# Shaping a minibinder against a LuxR-type helix-turn-helix protein

The target, an HTH luxR-type domain-containing protein from Actinomycetes: MTYSVVGETLKMLSRGLTNAEIAEAMFVSEHTVKTHVSNVLSKLGLRDRIHAVIAAYETGLAVPGEN

The starting binder, 94 residues long: MSDKKIKKLVKKRAKKMTPKEKEAIKETFLGLSYELLKDIARAVRAGFKDTVSDLKEVDDDDEDEIDDYIEELATLIAMKKVLKKRIKEAKKQQ

The two are predicted to dock like this:
């Protein structure tokens, strides 16, 4: 199951981390991070990672200024 | 592909952005708090770095994929410019 992978990926993107930094934080490869990001955009119907960041704040997954 | 060539191609593509496209970017960031705008600006910088890294891995002969990345980079630069202005405005409202 994809329990928190979508949510965790959104949180990491909202922290302004690069794919390499996200890979380190999530203990996966950069290739896996790129897949996670692509899946998030597709699942949420979002145009790019910046709109995913905004969505993370709009849904309450991320709080401004706390990352 | 060299950083100099990437920069030149991105600048050229950015000049082709329409006023409507630029206005859409401005609307994306309207009404957002100072703290949120700063968080988004960090994400734009990270996205730019990642996109440059990805572009450098593309076969120089794959013109369509190169063009897609150049367009994405041009969009990110436009976002950075708008965010810089919005952050300054939001800071004054504090």
């Amino acid at each position: 199951m994809t329990y928190s992978v979508v949510g965790e990926t959104l949180k990491m993107l909202s922290r302004g981390l690069t794919n390499a930094e996200i890979a380190e934080a999530m203990f996966v490869s950069e290739h896996t991070v790129k897949t996670h990001v692509s899946n998030v955009l597709s699942k949420l119907g979002l145009r790019d990672r910046i709109h995913a960041v905004i969505a993370a704040y709009e849904t309450g997954l991320a709080v401004p200024g706390e990352n | 592909m060299s950083d100099k060539k990437i920069k030149k191609l991105v600048k050229k593509r950015a000049k082709k952005m329409t006023p409507k496209e630029k206005e859409a970017i401005k609307e994306t960031f309207l009404g957002l708090s100072y703290e949120l705008l700063k968080d988004i600006a960090r994400a734009v910088r990270a996205g730019f770095k990642d996109t440059v890294s990805d572009l450098k891995e593309v076969d120089d002969d794959d013109e369509d994929e190169i063009d897609d990345y150049i367009e994405e980079l041009a969009t990110l630069i436009a976002m950075k410019k708008v965010l810089k202005k919005r952050i300054k405005e939001a800071k004054k409202q504090q």

The binder lays its helix 3 across the site, with support from helices 2 and 4. It covers a hydrophobic patch formed by target I50, V53, I54 and Y57. On one side lie the target's loop residues P64 and G65; on the other, its G16–T18 loop, N19 and the charged K34 and R49.

All structures and binding effects here are predictions and could be mistaken. Each step mutates the parent sequence, meaning the best binder so far, and is compared with it.

## Helix 3 across the site

Problem 1. Does E35I with D50W sacrifice predicted binding strength?

Solution. Yes, heavily, and no reliable complex emerges. In the parent, binder E35 rests on target P64, while D50 touches target T18, hydrogen-bonds to the N19 backbone and forms a salt bridge with R49. Tryptophan cannot supply that charge, a plausible cause, though E35I may contribute. Neither mutation is kept.

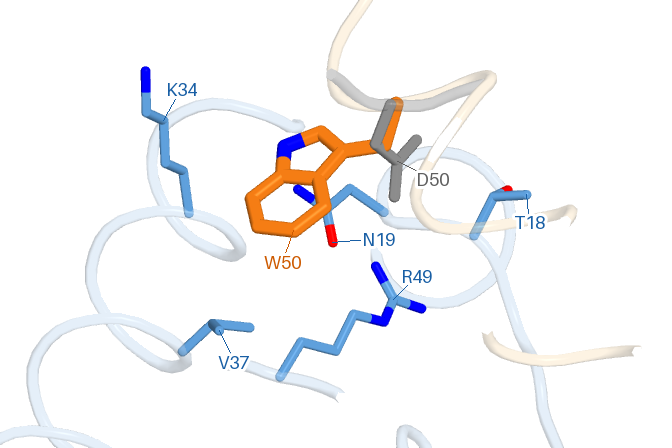
D50W near target T18, N19 and R49, with the old side chain gray, the new one orange and target residues blue. These views use one predicted model apiece and draw its polar contacts as dashes; the text counts only contacts that most of the models share.

Problem 2. What happens to binding when the binder carries L36F and I40V?

Solution. It probably stays level, so the parent stands. F36 keeps leucine's contacts with target Y57 and P64 and adds I54. The shorter V40 leaves target I54 and only grazes I50 and V53. One change may offset the other.

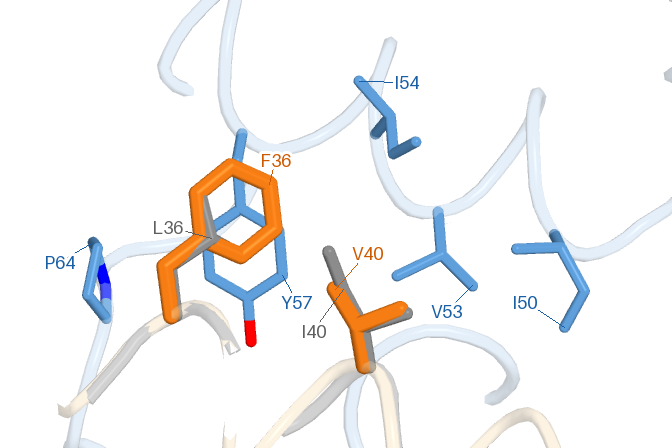
L36F and I40V with target I50, V53, I54, Y57 and P64.

Problem 3. Would L36K with A46L be a gain or a loss?

Solution. A large predicted loss, with no dependable binding pose, and both are dropped. Lysine brings a charge where leucine lay against target Y57 and P64. Leucine adds bulk where alanine fitted against target L17 and T18. Either could be responsible.

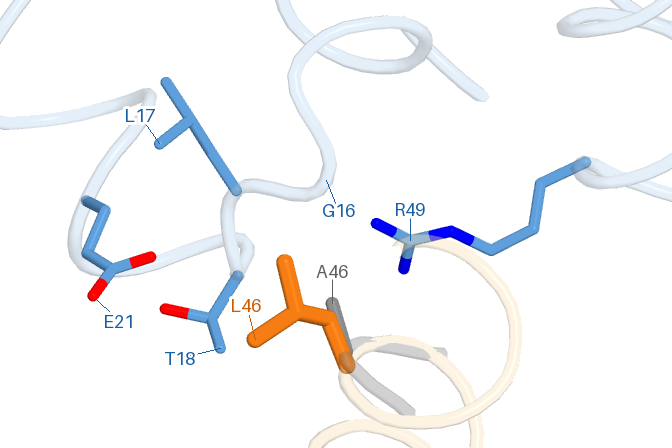
A46L, overlaid on the parent's pose, near target G16, L17 and T18.

## The hydrophobic patch and its rim

Problem 4. Is the I40L, M79Y variant a stronger binder than the parent?

Solution. Yes, it is predicted to be stronger. I40 touched target I54, and L40 reaches V53 as well. On helix 4, Y79 keeps methionine's contact with target I50 and also lies against D48, hydrogen-bonding to it, although binder L76 loses I50. Tyrosine seems suited to a spot where hydrophobic surface meets a charge. The credit cannot be divided, and both mutations enter the parent sequence.

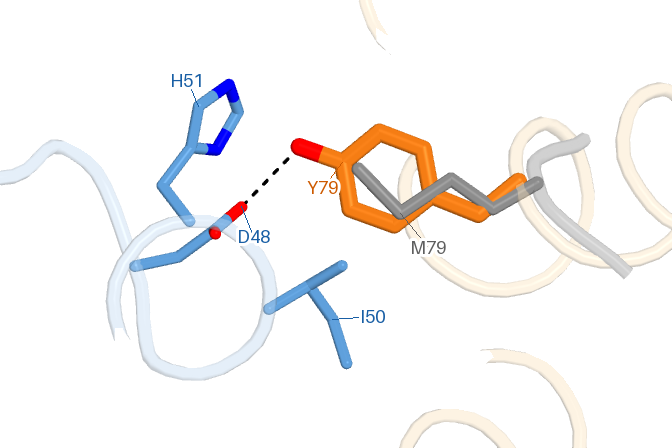
M79Y with target D48, I50 and H51.

Problem 5. Does L40Y with A46L represent an improvement?

Solution. No, a severe regression is predicted, and the parent stays. Y40 adds target Y57 to V53 and I54, but L46 trades alanine's hold on target L17 and T18 for G16. Binder T28 and E35 also lose target H51 and P64. The extra bulk may shift the binder out of position.

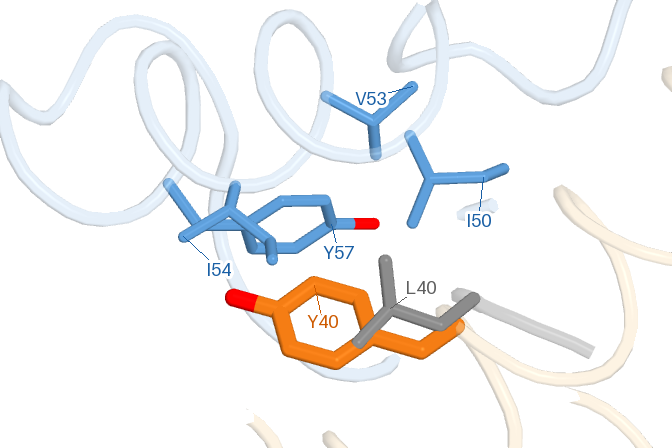
L40Y with target I50, V53, I54 and Y57.

## Around target Y57 and P64

Problem 6. Would A24D with E35A disrupt binding?

Solution. No, modelled binding looks undisturbed, and the parent is retained. Position 24, on helix 2, has no lasting target contact as either residue. A35 touches target P64 as glutamate did, suggesting that this contact needs no charge.

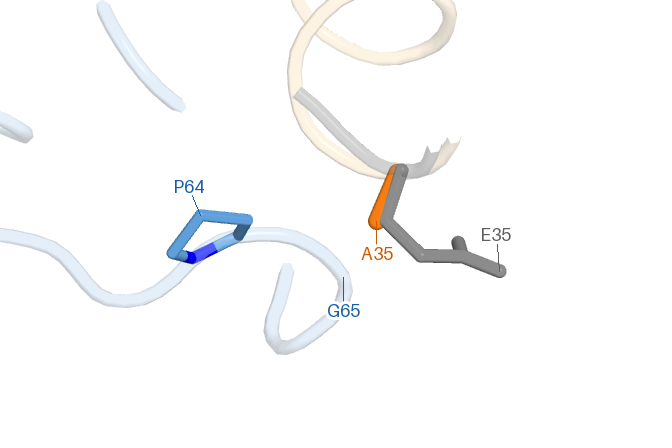
E35A beside target P64 and G65.

Problem 7. Does L36A with I77V sacrifice binding strength?

Solution. No, predicted strength improves, and both mutations join the parent sequence. A36 still touches target Y57 and P64, while position 77 stays off the interface. Binder L40 now reaches target Y57 and F29 reaches I54, as D39 lets go of Y57. The small alanine may allow closer hydrophobic packing, though an indirect effect of I77V remains possible.

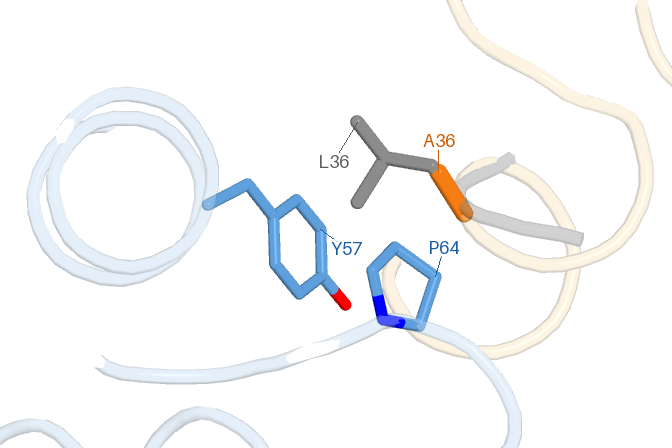
L36A with target Y57 and P64.

## Along helix 3, from target G16 to P64

Problem 8. What happens to binding when the binder carries E35I and A43F?

Solution. It probably deteriorates sharply, so both are discarded. I35 preserves the contact with target P64. A43 only brushed target L13, G16, I50 and V53, whereas F43 presses on S14, R15, G16 and V53. The ring may prop the helix away from the target, but its effect is not isolated.

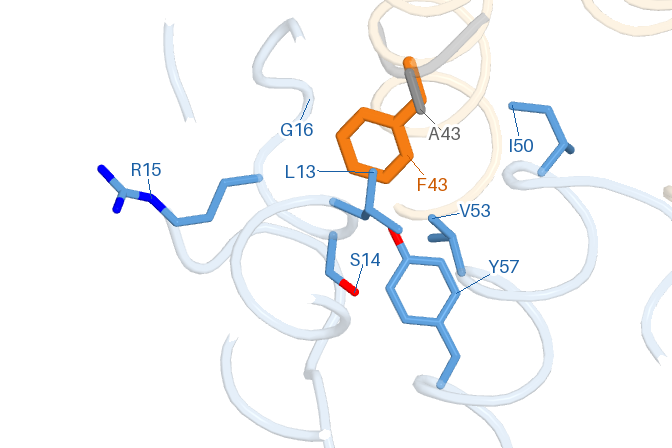
A43F among target L13, S14, R15, G16 and V53.

Problem 9. Would R42E with K49Q be a gain or a loss?

Solution. Neither, by prediction, and the parent stands. R42 skimmed target R15 and G16, and E42 skims only G16. Q49, like lysine, just grazes target T18. Binder R45 gains a hydrogen bond to the target's G16 backbone without evident benefit. Charge seems to matter little at these marginal positions.

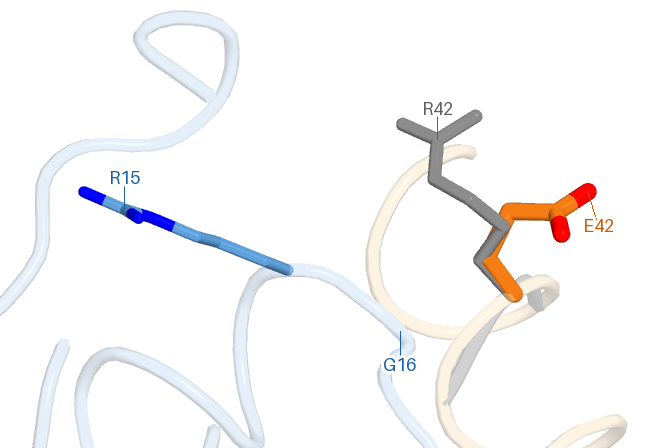
R42E near target R15 and G16.

Problem 10. Is the A36L, R42S variant a stronger binder than the parent?

Solution. No, it is expected to be weaker and is set aside. S42 grazes target G16, much as E42 did. L36 touches target Y57 and P64 as alanine does, but binder D39 regains Y57 and L40 loses it. This reverses part of step 7 and suggests that alanine at 36 helps L40 settle against Y57.

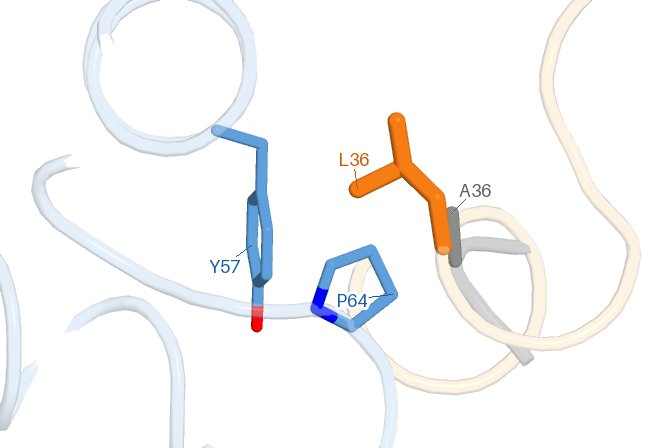
A36L with target Y57 and P64.

Problem 11. Does E35L with E65L represent an improvement?

Solution. No, predicted binding is neither better nor worse, so nothing is carried forward. L35 takes over glutamate's contact with target P64, and binder position 65, on helix 4, makes no steady contact before or after. A more hydrophobic side chain at 35 apparently adds little.

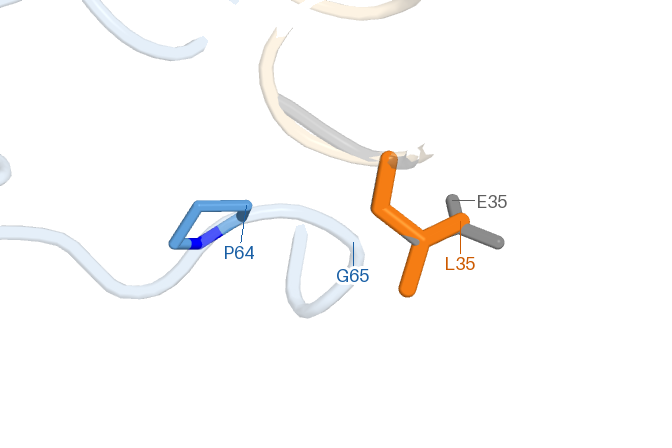
E35L beside target P64 and G65.

## The flanking helices and their neighbors

Problem 12. Would D39N with Y79F disrupt binding?

Solution. Yes, predicted binding is badly disrupted, and the parent stays. D39 hydrogen-bonded to the target's G65 backbone; N39 instead bonds to and rests on Y57, which binder L40 loses. F79 keeps target I50 but, lacking a hydroxyl, gives up D48. Either lost hydrogen bond could matter.

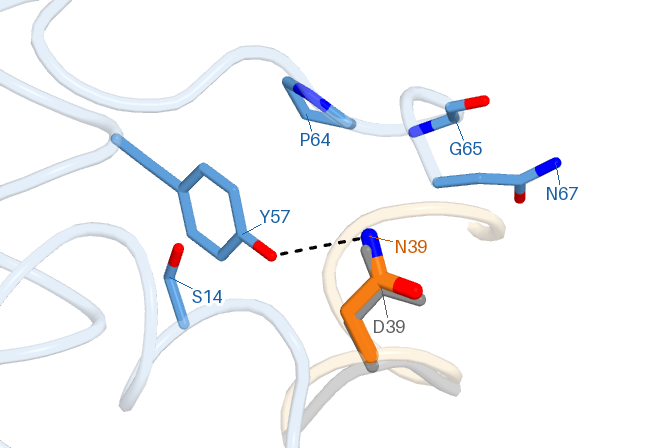
D39N near target Y57, P64 and G65.

Problem 13. Does F29L with E35Q sacrifice binding strength?

Solution. Yes, a great deal in the prediction, and neither is kept. Q35 still touches target P64. F29 covered target I50 and I54, but L29 makes no stable contact. Binder Y79 also loses target D48, and L40 shifts from Y57 toward I50. Since position 35 accepts alanine and leucine, the missing ring is the likelier cause.

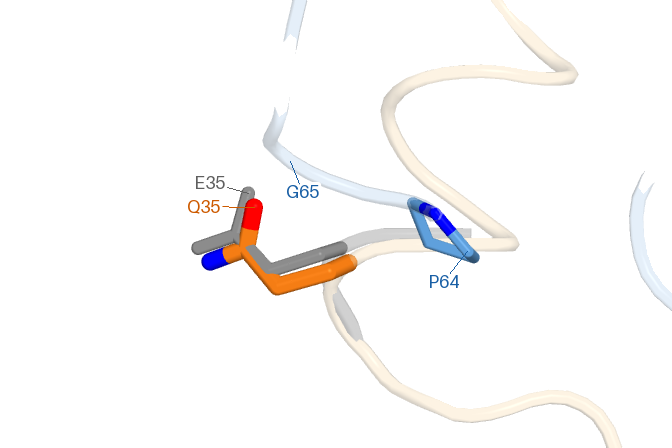
E35Q beside target P64 and G65.

Problem 14. What happens to binding when the binder carries A36E and Y79M?

Solution. It probably deteriorates greatly, and the parent is unchanged. E36 keeps alanine's contacts but puts a charge against the largely nonpolar target Y57 and P64. M79 holds target I50 and loses D48, as F79 did. Both changes are plausible liabilities.

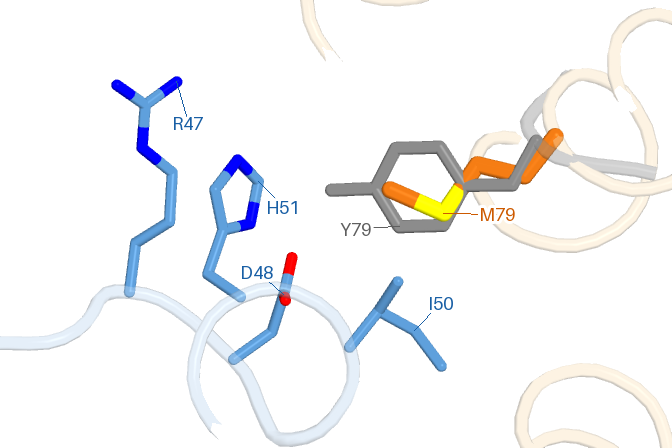
Y79M with target D48, I50 and H51.

## Around target T18, K34 and R49

Problem 15. Would A46P with D54F be a gain or a loss?

Solution. A major predicted loss, so both are dropped. P46 keeps target T18 but exchanges L17 for G16, and proline can distort a helix. F54 merely leans on target K34, where aspartate formed a salt bridge. The loss could come from either.

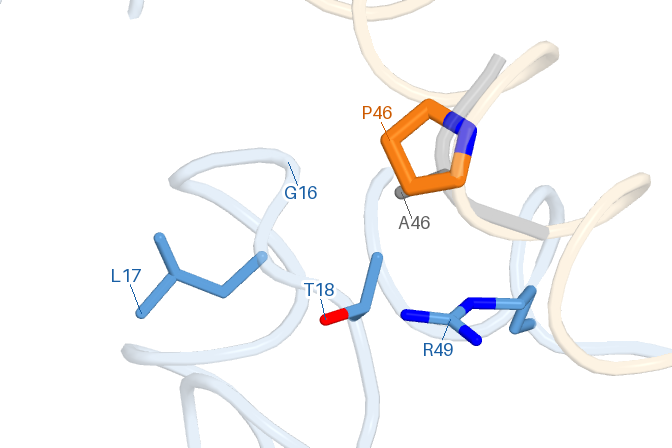
A46P near target G16, L17 and T18.

Problem 16. Is the A43M, G47Q variant a stronger binder than the parent?

Solution. No, it is predicted to be far weaker and is not adopted. M43 presses on target L13, R49, I50 and V53, where alanine made only light contact. Q47 lies against and hydrogen-bonds to target R49, which glycine just grazed. These added contacts do not explain the loss; the helix may need small residues here to sit close.

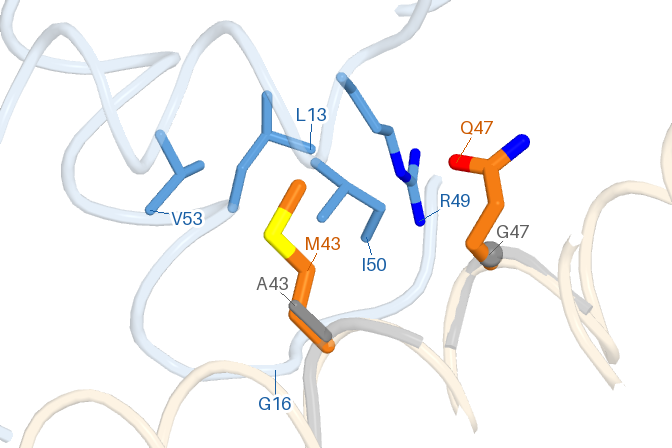
A43M and G47Q with target L13, R49, I50 and V53.

Problem 17. Does F29R with D50M represent an improvement?

Solution. No, it is a steep predicted regression with no trustworthy pose, and the parent stands. Arginine puts a charge where F29 covered target I50 and I54. Methionine cannot replace D50's salt bridge with target R49, even though it removes a like charge near target E30. Both changes remove chemistry that seems well matched.

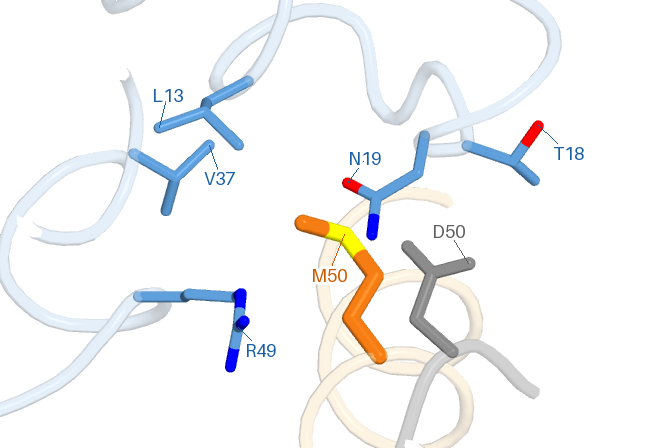
D50M near target T18, N19 and R49.

## What the target wants

The best design is the parent from step 7, carrying L36A, I40L, I77V and M79Y. It is predicted to bind better than the start, with a confidently modelled interface.

Its sequence: MSDKKIKKLVKKRAKKMTPKEKEAIKETFLGLSYEALKDLARAVRAGFKDTVSDLKEVDDDDEDEIDDYIEELATLVAYKKVLKKRIKEAKKQQ

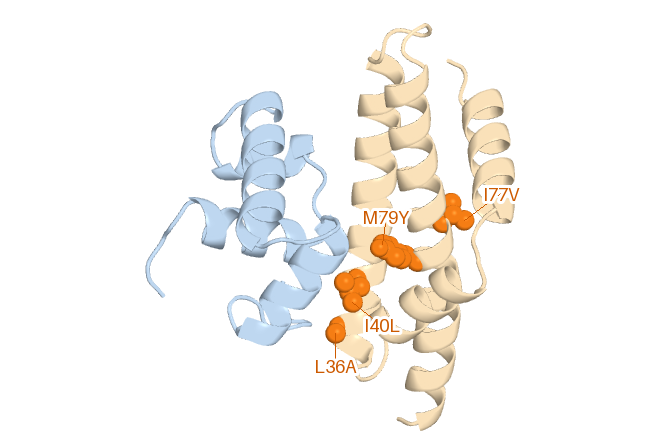
The final complex, with the target pale blue, the binder pale orange and side chains that differ from the start as orange spheres.

The predictions favor hydrophobic cover for target I50, V53, I54 and Y57, supplied by binder F29, L40 and V44, with a small alanine at 36. At the rim, they favor tyrosine at 79, touching target I50 and hydrogen-bonding to D48. They also favor keeping binder D39 for the target's G65 backbone, D50 for N19 and R49, and D54 for K34.

Binder positions 43, 46 and 47 appear to need small side chains, while 24, 42, 49 and 65 look tolerant. Position 35 accepts alanine or leucine with no predicted gain.

The predictions argue against charge at 29 or 36, bulk facing the target's G16–T18 loop, proline at 46, and removing the ring at 29 or the hydroxyl at 79. Because every mutation comes paired with another, these preferences are inferences.